Researcher: The target is the flagellar protein FlgN from Desulfosarcina: MNATIDELILILNEETECYREMKAVLQDEAQAIPLSNRQGIDRARLQKEKVVARIQNLERKRESSVRQLAITLGIDASMVKVSDLAAYFPAPYDRKLRICADGLRSLIEEVRLKNGANRKLLQYYMKWVNNALNLLTDIFDEQPVYRKPGIRLENNGYRSNSGRIIRGSI

The starting binder is: MTIEELKEKYYEIYEEYLEANNPEGDDYYAYEIIIKTMELFEDAKEAIEEHPEEFQELLEKRGEDFEEFIEELFEQ

Backbone model:
């Protein structure tokens, strides 16, 4: 009874710590790009994979714990949320559950927003890559190909190191 | 780094970029290309400082203004 609700609170706290770690990883990821920090990107990638796996495991545990509590309380388990369960417990558990659930919900939203921001940053830098490579095309492409605006890279198959791929296509 | 080595890195990155097609949802492939391009630009700046006359001849041969190219390169 109290051990089961204490287990849910423990799961929520562990999940909150994982999402805090995810937010830190996403921040490190965003900072590594302008610093040309390859090791930072690789580390962020590996850490993100580990944190995602932990979050998925904790979310399964949370869903199972919520379902068991709902069954014990005689509530429909199919759509119950943690915040719904708080009303069935006396102080201080009702307040502890609400604080944990609200904090976790807020942090999940922060992570979603940060991930979206990182995706937009990625799109910006891919446009930068296109422009940067086009600058170097003016000195390295022996047979530059006429391009439509914004698509300068098409038909560039020249590879000097192989000696067997020469592209003069338009 | 020599101009030939720089040119080889340029074509390698270019080919990877073309193959990537920048597909939605492959963030780490895009990060790799971005980092390689940033590294290529630092290598280009260093190579120009080491071989300024060779680069000037190359750009003039292609009808490009050396000073304008240097300005753009160092702004990237």
């Amino acid at each position: 009874m109290n051990a089961t609700i204490d287990e849910l609170i423990l799961i929520l706290n562990e999940e909150t710590e994982c999402y805090r770690e995810m937010k830190a990883v996403l921040q490190d990821e965003a900072q590594a790009i302008p610093l040309s920090n390859r090791q930072g990107i690789d580390r962020a990638r590996l850490q993100k994979e580990k944190v995602v796996a932990r979050i998925q495991n904790l979310e399964r545990k949370r869903e199972s714990s919520v379902r068991q509590l709902a069954i014990t309380l005689g509530i429909d388990a199919s759509m119950v949320k943690v915040s719904d369960l708080a009303a069935y417990f006396p102080a201080p558990y009702d307040r502890k559950l609400r604080i944990c659930a609200d904090g976790l919900r807020s942090l999940i939203e922060e992570v979603r927003l940060k991930n979206g921001a990182n995706r937009k940053l990625l799109q910006y830098y891919m446009k930068w890559v296109n422009n940067a490579l086009n600058l170097l095309t003016d000195i390295f492409d022996e047979q530059p190909v006429y391009r439509k605006p914004g698509i300068r890279l098409e038909n560039n198959g020249y590879r000097s190191n192989s000696g067997r791929i020469i592209r003069g296509s338009i | 780094m020599t101009i030939e080595e720089l040119k080889e890195k340029y074509y390698e990155i270019y080919e990877e970029y073309l193959e990537a097609n920048n597909p939605e949802g492959d963030d780490y492939y895009a990060y790799e290309i971005i980092i390689k391009t940033m590294e290529l630009f630092e290598d280009a700046k260093e190579a120009i400082e080491e071989h300024p006359e060779e680069f000037q001849e190359l750009l003039e041969k292609r009808g490009e203004d050396f000073e304008e190219f240097i300005e753009e390169l160092f702004e990237q």

Modeller: All structures and outcomes here are computed predictions, with nothing measured in a lab.

Researcher: Quick check on p.Tyr11Asp: gain, loss, or wash?

Modeller: A predicted wash. Tyr11, in the binder's first helix, only grazes target Glu142, and aspartate finds no lasting contact, so there seems little to lose. The starting sequence remains the working design.

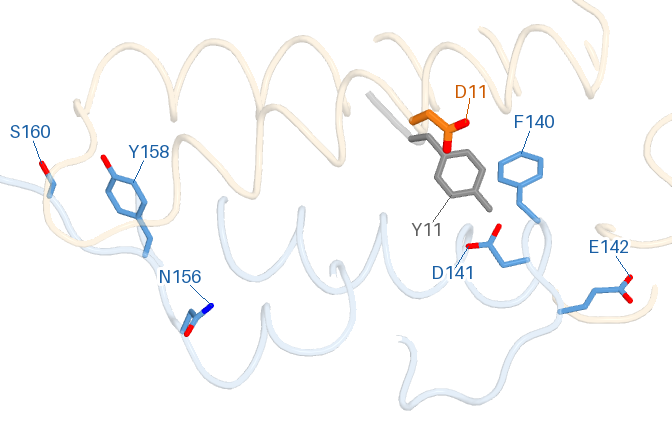
p.Tyr11Asp near target Phe140, Asp141 and Glu142, with the old side chain gray, the new one orange and target residues blue. In every panel, a dashed line is a polar contact in that particular model; the text goes by what most predictions agree on, which may be fewer bonds.

Researcher: Is p.Tyr17Phe likely to gain or lose affinity?

Modeller: Likely neither, so it is set aside. This first-helix ring still rests against target Met126, Val129 and Leu133, trading Leu153 for Asn130 as the binder shifts. The hydroxyl appears dispensable.

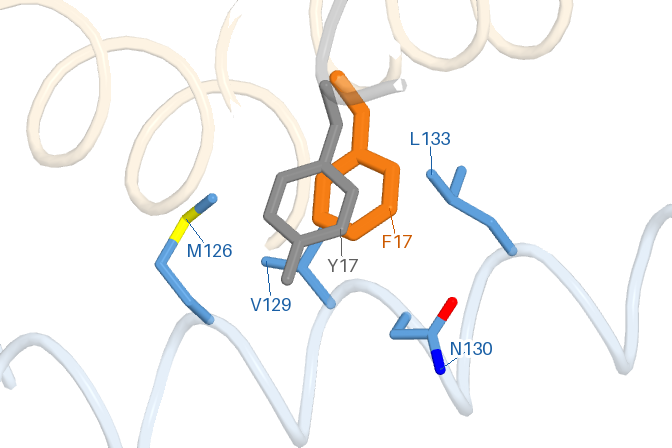
p.Tyr17Phe beside target Met126, Val129, Asn130 and Leu133, with the old binder overlaid on the new pose.

Researcher: Would you expect p.Lys7Arg + p.Gln76Met to loosen the binder's hold?

Modeller: No, the predicted hold tightens, and both enter the working design. In the first helix, Arg7 keeps lysine's salt bridge to target Glu142 and adds a hydrogen bond to the Phe140 backbone. At the binder's tail, methionine reaches target Trp128, Asn131 and Ala132, where glutamine had no stable partner. Either replacement could be responsible.

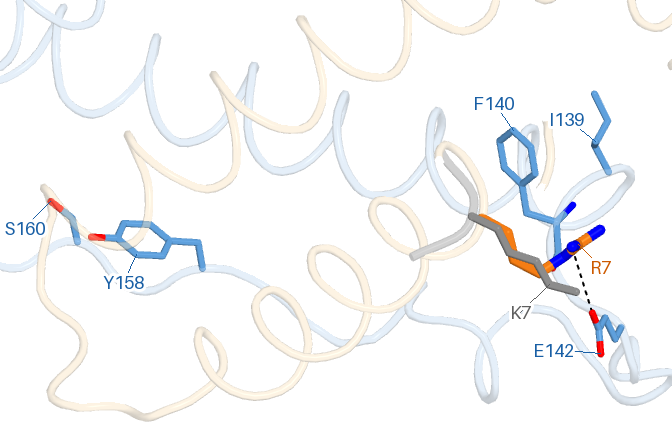
p.Lys7Arg with target Phe140 and Glu142.

Researcher: Is p.Phe69Trp a gain, a loss, or a wash?

Modeller: A computed wash, so phenylalanine stays. In the fourth helix, it already covers target Leu135, Asp138 and Ile139. Tryptophan adds Leu136 and a hydrogen bond to the Leu135 backbone, without evident benefit.

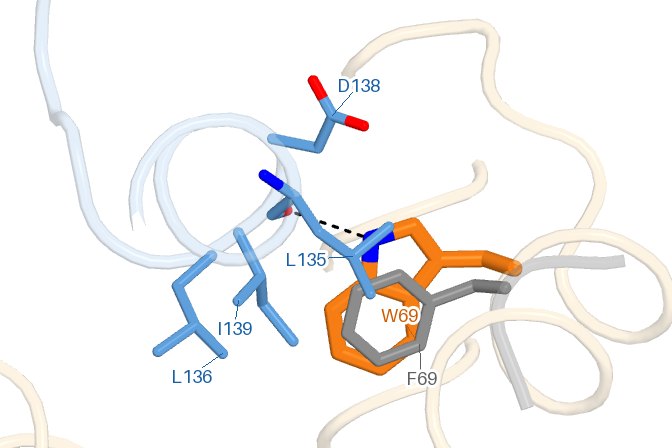
p.Phe69Trp with target Leu135, Leu136, Asp138 and Ile139.

Researcher: Assess p.Tyr17Thr: more affinity or less?

Modeller: Predicted affinity holds, and tyrosine stays. The smaller threonine keeps target Leu133 and Leu153 but gives up Met126, Val129 and Asn130. New hydrogen bonds from binder Tyr14 and Asn21 to the target backbone may compensate.

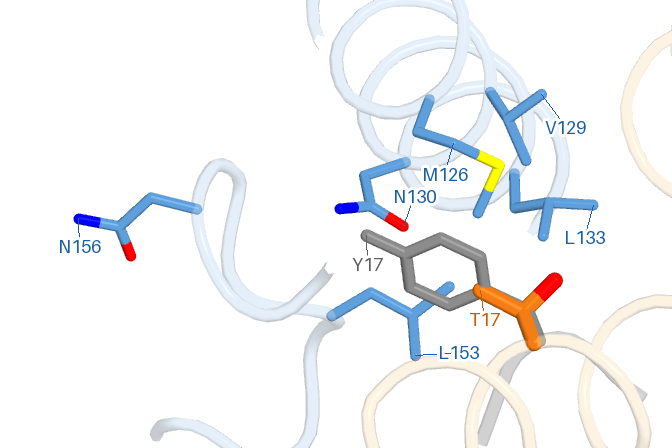
p.Tyr17Thr with target Met126, Val129, Leu133 and Leu153.

Researcher: Would p.Ile33Phe loosen the hold?

Modeller: Yes, the modelled hold loosens greatly, and the variant is dropped. The binder's Ile33, in its second helix, sits against target Val129. With phenylalanine, the binder adopts a different pose and the ring meets target Pro149. The original arrangement probably lacks room for that bulk.

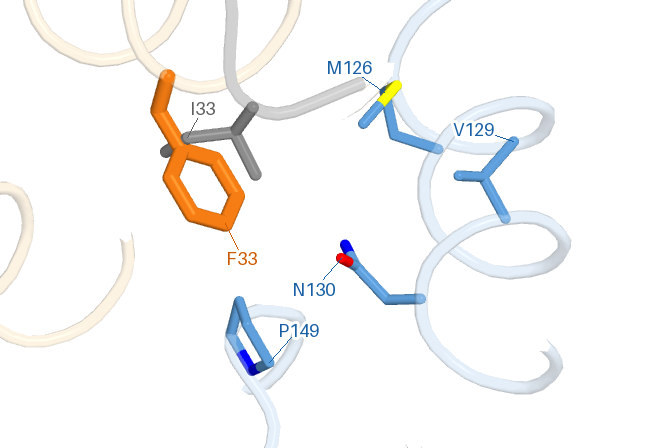
p.Ile33Phe with target Val129 and Pro149.

Researcher: Gain, loss, or wash for p.Ile3Arg + p.Tyr31Asp?

Modeller: A large predicted loss, so neither is kept. Arg3, in the first helix, gains a hydrogen bond to the backbone of target Ile139. In the second helix, Tyr31 lies against target Glu29, Ile33, Ile41 and Leu122, whereas aspartate hardly reaches Ile41, and the pose moves. A negative charge on a largely hydrophobic patch beside a glutamate is the likelier culprit, though the pair cannot be separated.

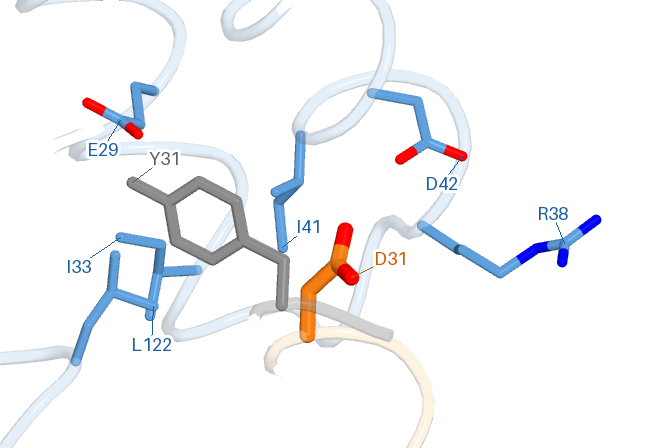
p.Tyr31Asp with target Glu29, Ile33, Ile41 and Leu122.

Researcher: Is p.Glu39Pro likely to gain or lose affinity?

Modeller: It is expected to lose a great deal and is discarded. Glu39, in the second helix, forms a salt bridge with target Arg38, which proline merely touches. The binder shifts, and its Arg7 loses its bonds to target Phe140 and Glu142. Besides removing the charge, proline may distort the helix, since it has no backbone amide hydrogen to donate.

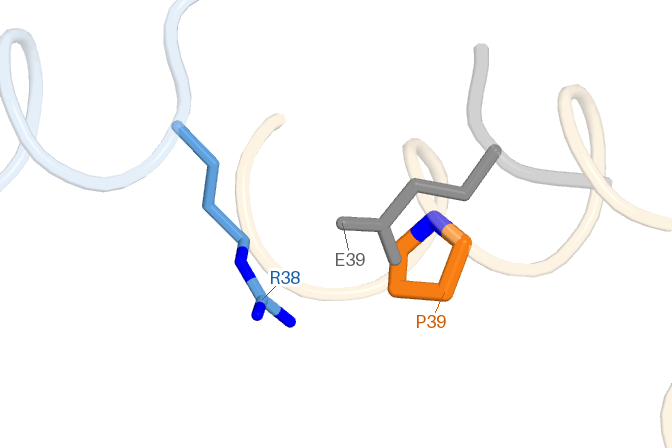
p.Glu39Pro with target Arg38.

Researcher: Do you expect p.Asp26Ser to weaken the grip?

Modeller: No, the predicted grip is unchanged, as is the working design. This binder loop residue only brushes target Tyr158 and Asn161, and serine makes no persistent contact.

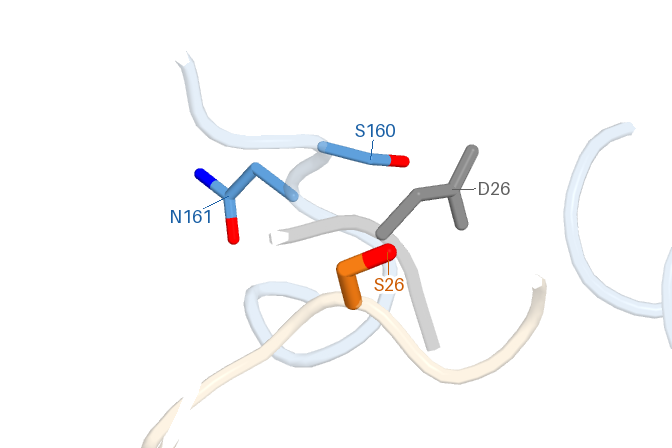
p.Asp26Ser with target Ser160 and Asn161.

Researcher: Quick check on p.Asn21Met: gain, loss, or wash?

Modeller: A wash in the prediction, so it is not adopted. From the first helix, methionine settles against target Gly157 and Tyr158, a loop that asparagine only skims. Closer packing there seems to add little.

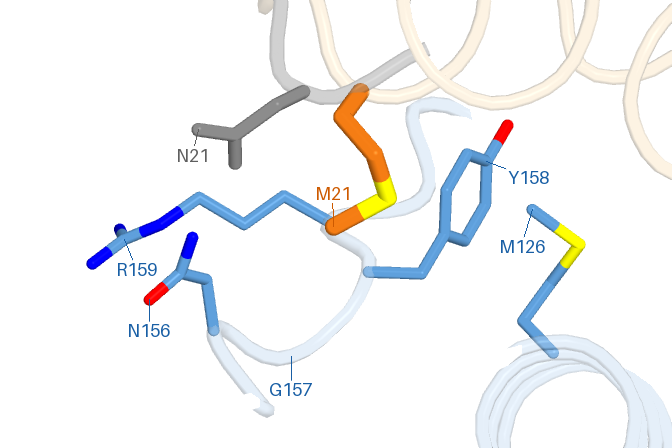
p.Asn21Met with target Asn156, Gly157, Tyr158 and Arg159.

Researcher: Should p.Ile35Phe raise or lower affinity?

Modeller: It is predicted to raise it, and joins the working design. This second-helix position keeps target Arg38 and Ile41 while extending to the target's Ile33, Ser36 and Asn37. The broad ring plausibly covers surface that isoleucine cannot reach.

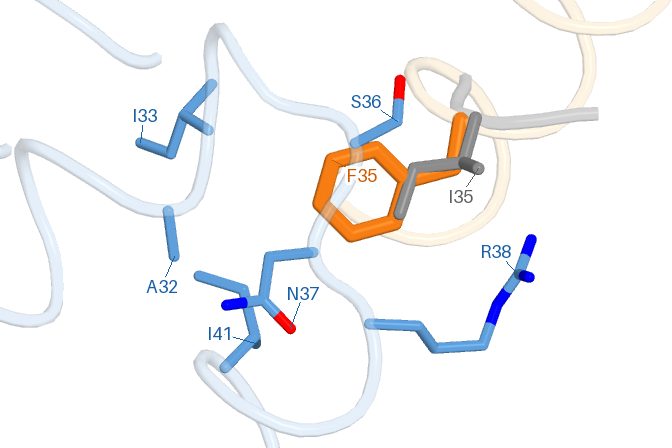
p.Ile35Phe with target Ile33, Ser36, Asn37, Arg38 and Ile41.

Researcher: Would p.Asp27Asn loosen the hold?

Modeller: Yes, the computed hold loosens, so aspartate stays. Both side chains, early in the second helix, touch target Leu122, and the local contacts don't explain the drop. Their shapes are so similar that the negative charge may be what matters.

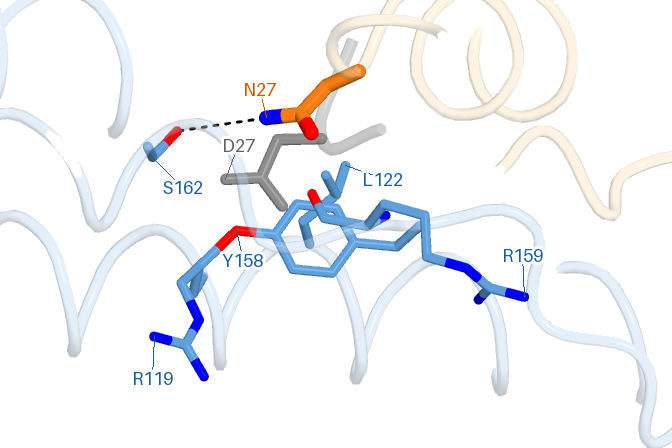
p.Asp27Asn with target Arg119, Leu122, Tyr158 and Arg159.

Researcher: And p.Tyr31Ile: gain, loss, or wash?

Modeller: A predicted gain, carried forward. Isoleucine retains target Ile33 and Ile41 while giving up Leu122 and the hydrogen bond to Glu29. Binder Tyr28 now hydrogen-bonds to target Glu29 and Lys48. A compact hydrophobic residue may preserve the packing that aspartate lost here while letting a neighbour serve the polar groups.

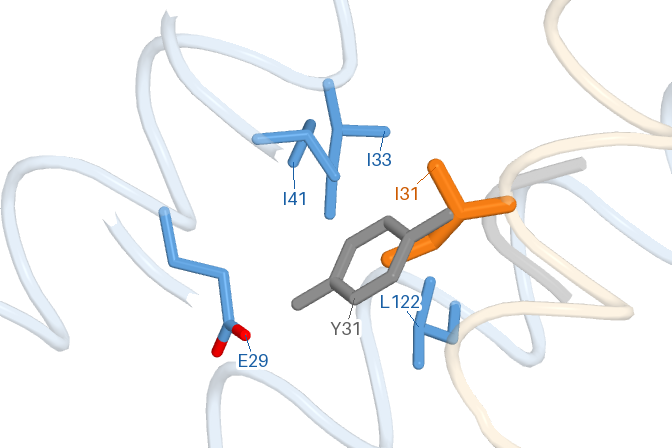
p.Tyr31Ile with target Glu29, Ile33, Ile41 and Leu122.

Researcher: Is p.Tyr14Leu likely to gain or lose affinity?

Modeller: Neither is expected, and the working design stands. This first-helix position exchanges a glancing touch on target Leu133 for packing against Leu153, apparently an even trade.

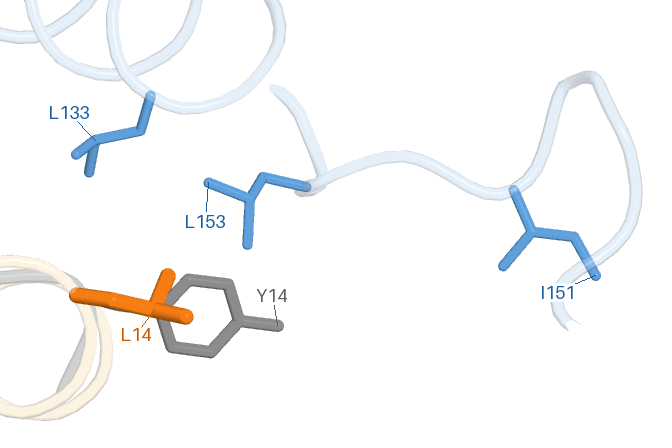
p.Tyr14Leu with target Leu133, Ile151 and Leu153.

Researcher: Would you expect p.Ala30Asn + p.Glu64Val to loosen the hold?

Modeller: No, the modelled hold is about the same, and neither is retained. In the second helix, Asn30 keeps target Met126 but loses Tyr158. In a binder loop, Val64 removes a negative charge close to target Asp138. Binder Asp27 also loses hydrogen bonds, so benefits and costs may cancel.

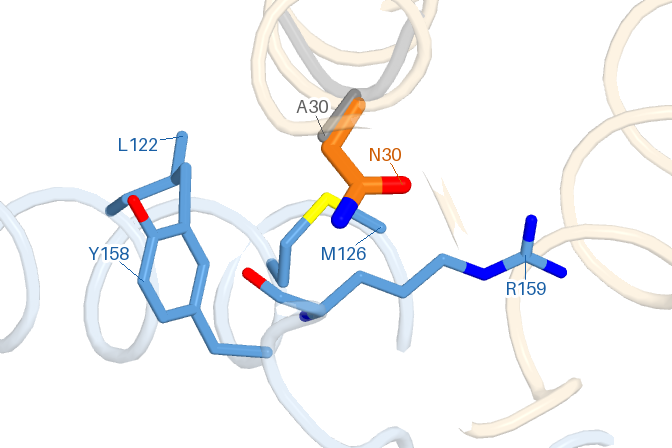
p.Ala30Asn with target Met126 and Tyr158.

Researcher: Gain, loss, or wash for p.Asp27Thr?

Modeller: A large computed loss, so it is dropped. In the working design, Asp27 now hydrogen-bonds to target Tyr158, Ser160 and Ser162 and leans on Leu122. Threonine keeps only a faint contact with Leu122. Together with the asparagine result, this suggests that the site prefers a carboxylate.

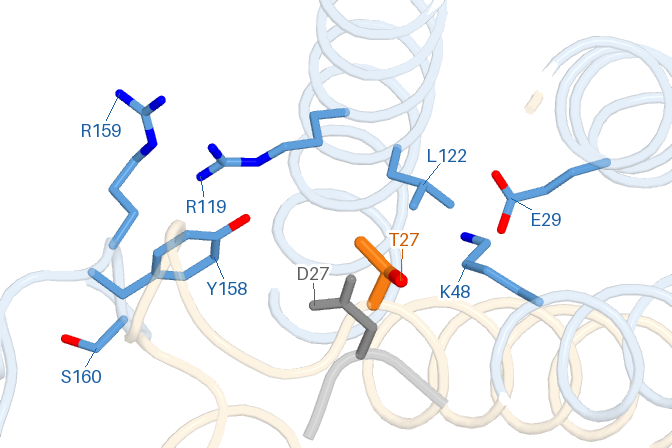
p.Asp27Thr with target Leu122, Tyr158 and Ser160.

Researcher: Assess p.Tyr10Phe + p.Leu58Phe: more affinity or less?

Modeller: Far less, by prediction, and both are discarded. In the first helix, Phe10 still contacts target Leu133, Leu136, Thr137 and Phe140, but cannot make tyrosine's hydrogen bond to Thr137. In the third helix, residue 58 switches from target Ile139 to Phe140. Binder Tyr28 also loses its bonds to target Glu29 and Lys48. This variant alone cannot apportion the blame.

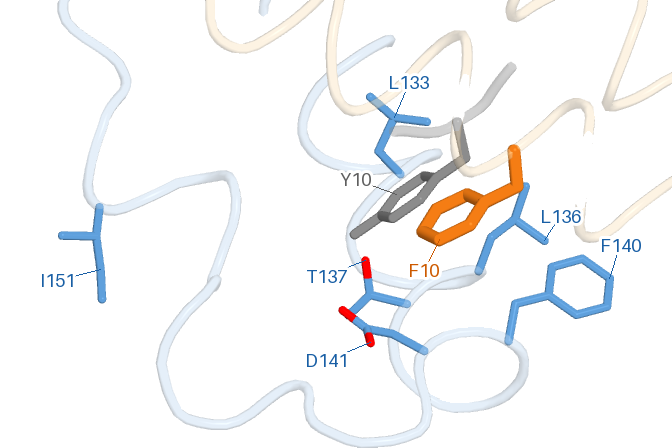
p.Tyr10Phe with target Leu133, Leu136, Thr137 and Phe140.

Researcher: Would p.Tyr10Phe + p.Phe69Trp weaken the grip?

Modeller: Yes, the predicted grip weakens sharply, so neither is kept. The hydrogen bond to target Thr137 again disappears, as does binder Tyr28's bond to target Glu29, although Trp69 bonds to target Leu135 and Asp138. Since p.Phe69Trp alone was neutral in an earlier working design, the missing Tyr10 hydroxyl is the leading suspect, but no variant isolates it.

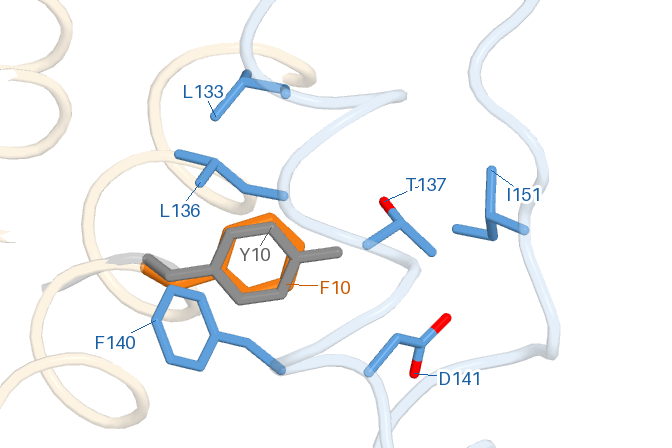
p.Tyr10Phe among target Leu133, Leu136, Thr137 and Phe140.

Researcher: Which design comes out best overall?

Modeller: The one carrying p.Lys7Arg + p.Tyr31Ile + p.Ile35Phe + p.Gln76Met. It is predicted to bind far better than the start, with a confidently modelled interface: MTIEELREKYYEIYEEYLEANNPEGDDYYAIEIIFKTMELFEDAKEAIEEHPEEFQELLEKRGEDFEEFIEELFEM

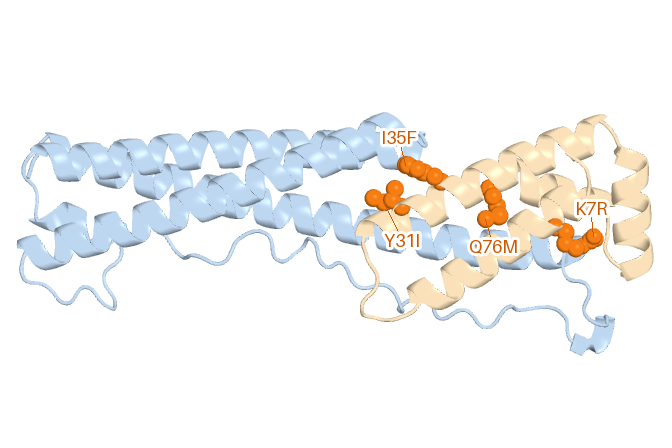
The whole final complex, with the target pale blue, the binder pale orange and side chains that differ from the start as orange spheres.

Researcher: What does this target want from a binder?

Modeller: The predictions favor hydrophobic coverage of two surfaces. The target helix from Leu122 to Phe140 is met by binder Tyr10, Ile13, Tyr17, Ile34, Met38, Phe41, Phe69 and Met76. The patch around target Ile33 and Ile41 suits a compact hydrophobic residue at binder position 31 and an aromatic ring at 35.

Around that packing, they favor specific polar partners: binder Asp27 for the target loop from Tyr158 to Ser162, binder Tyr28 for target Glu29 and Lys48, binder Glu39 for target Arg38, and probably the binder's Tyr10 hydroxyl for target Thr137. Binder Arg7, reaching target Phe140 and Glu142, is favored jointly with Met76.

The replacements tried singly at binder positions 11, 14, 17, 21, 26 and 69 make little predicted difference, even when they add contacts. The predictions argue against a bulky ring at 33, proline at 39 and neutral substitutes at 27, and, less certainly, against a negative charge at 31 or removing the hydroxyl at 10.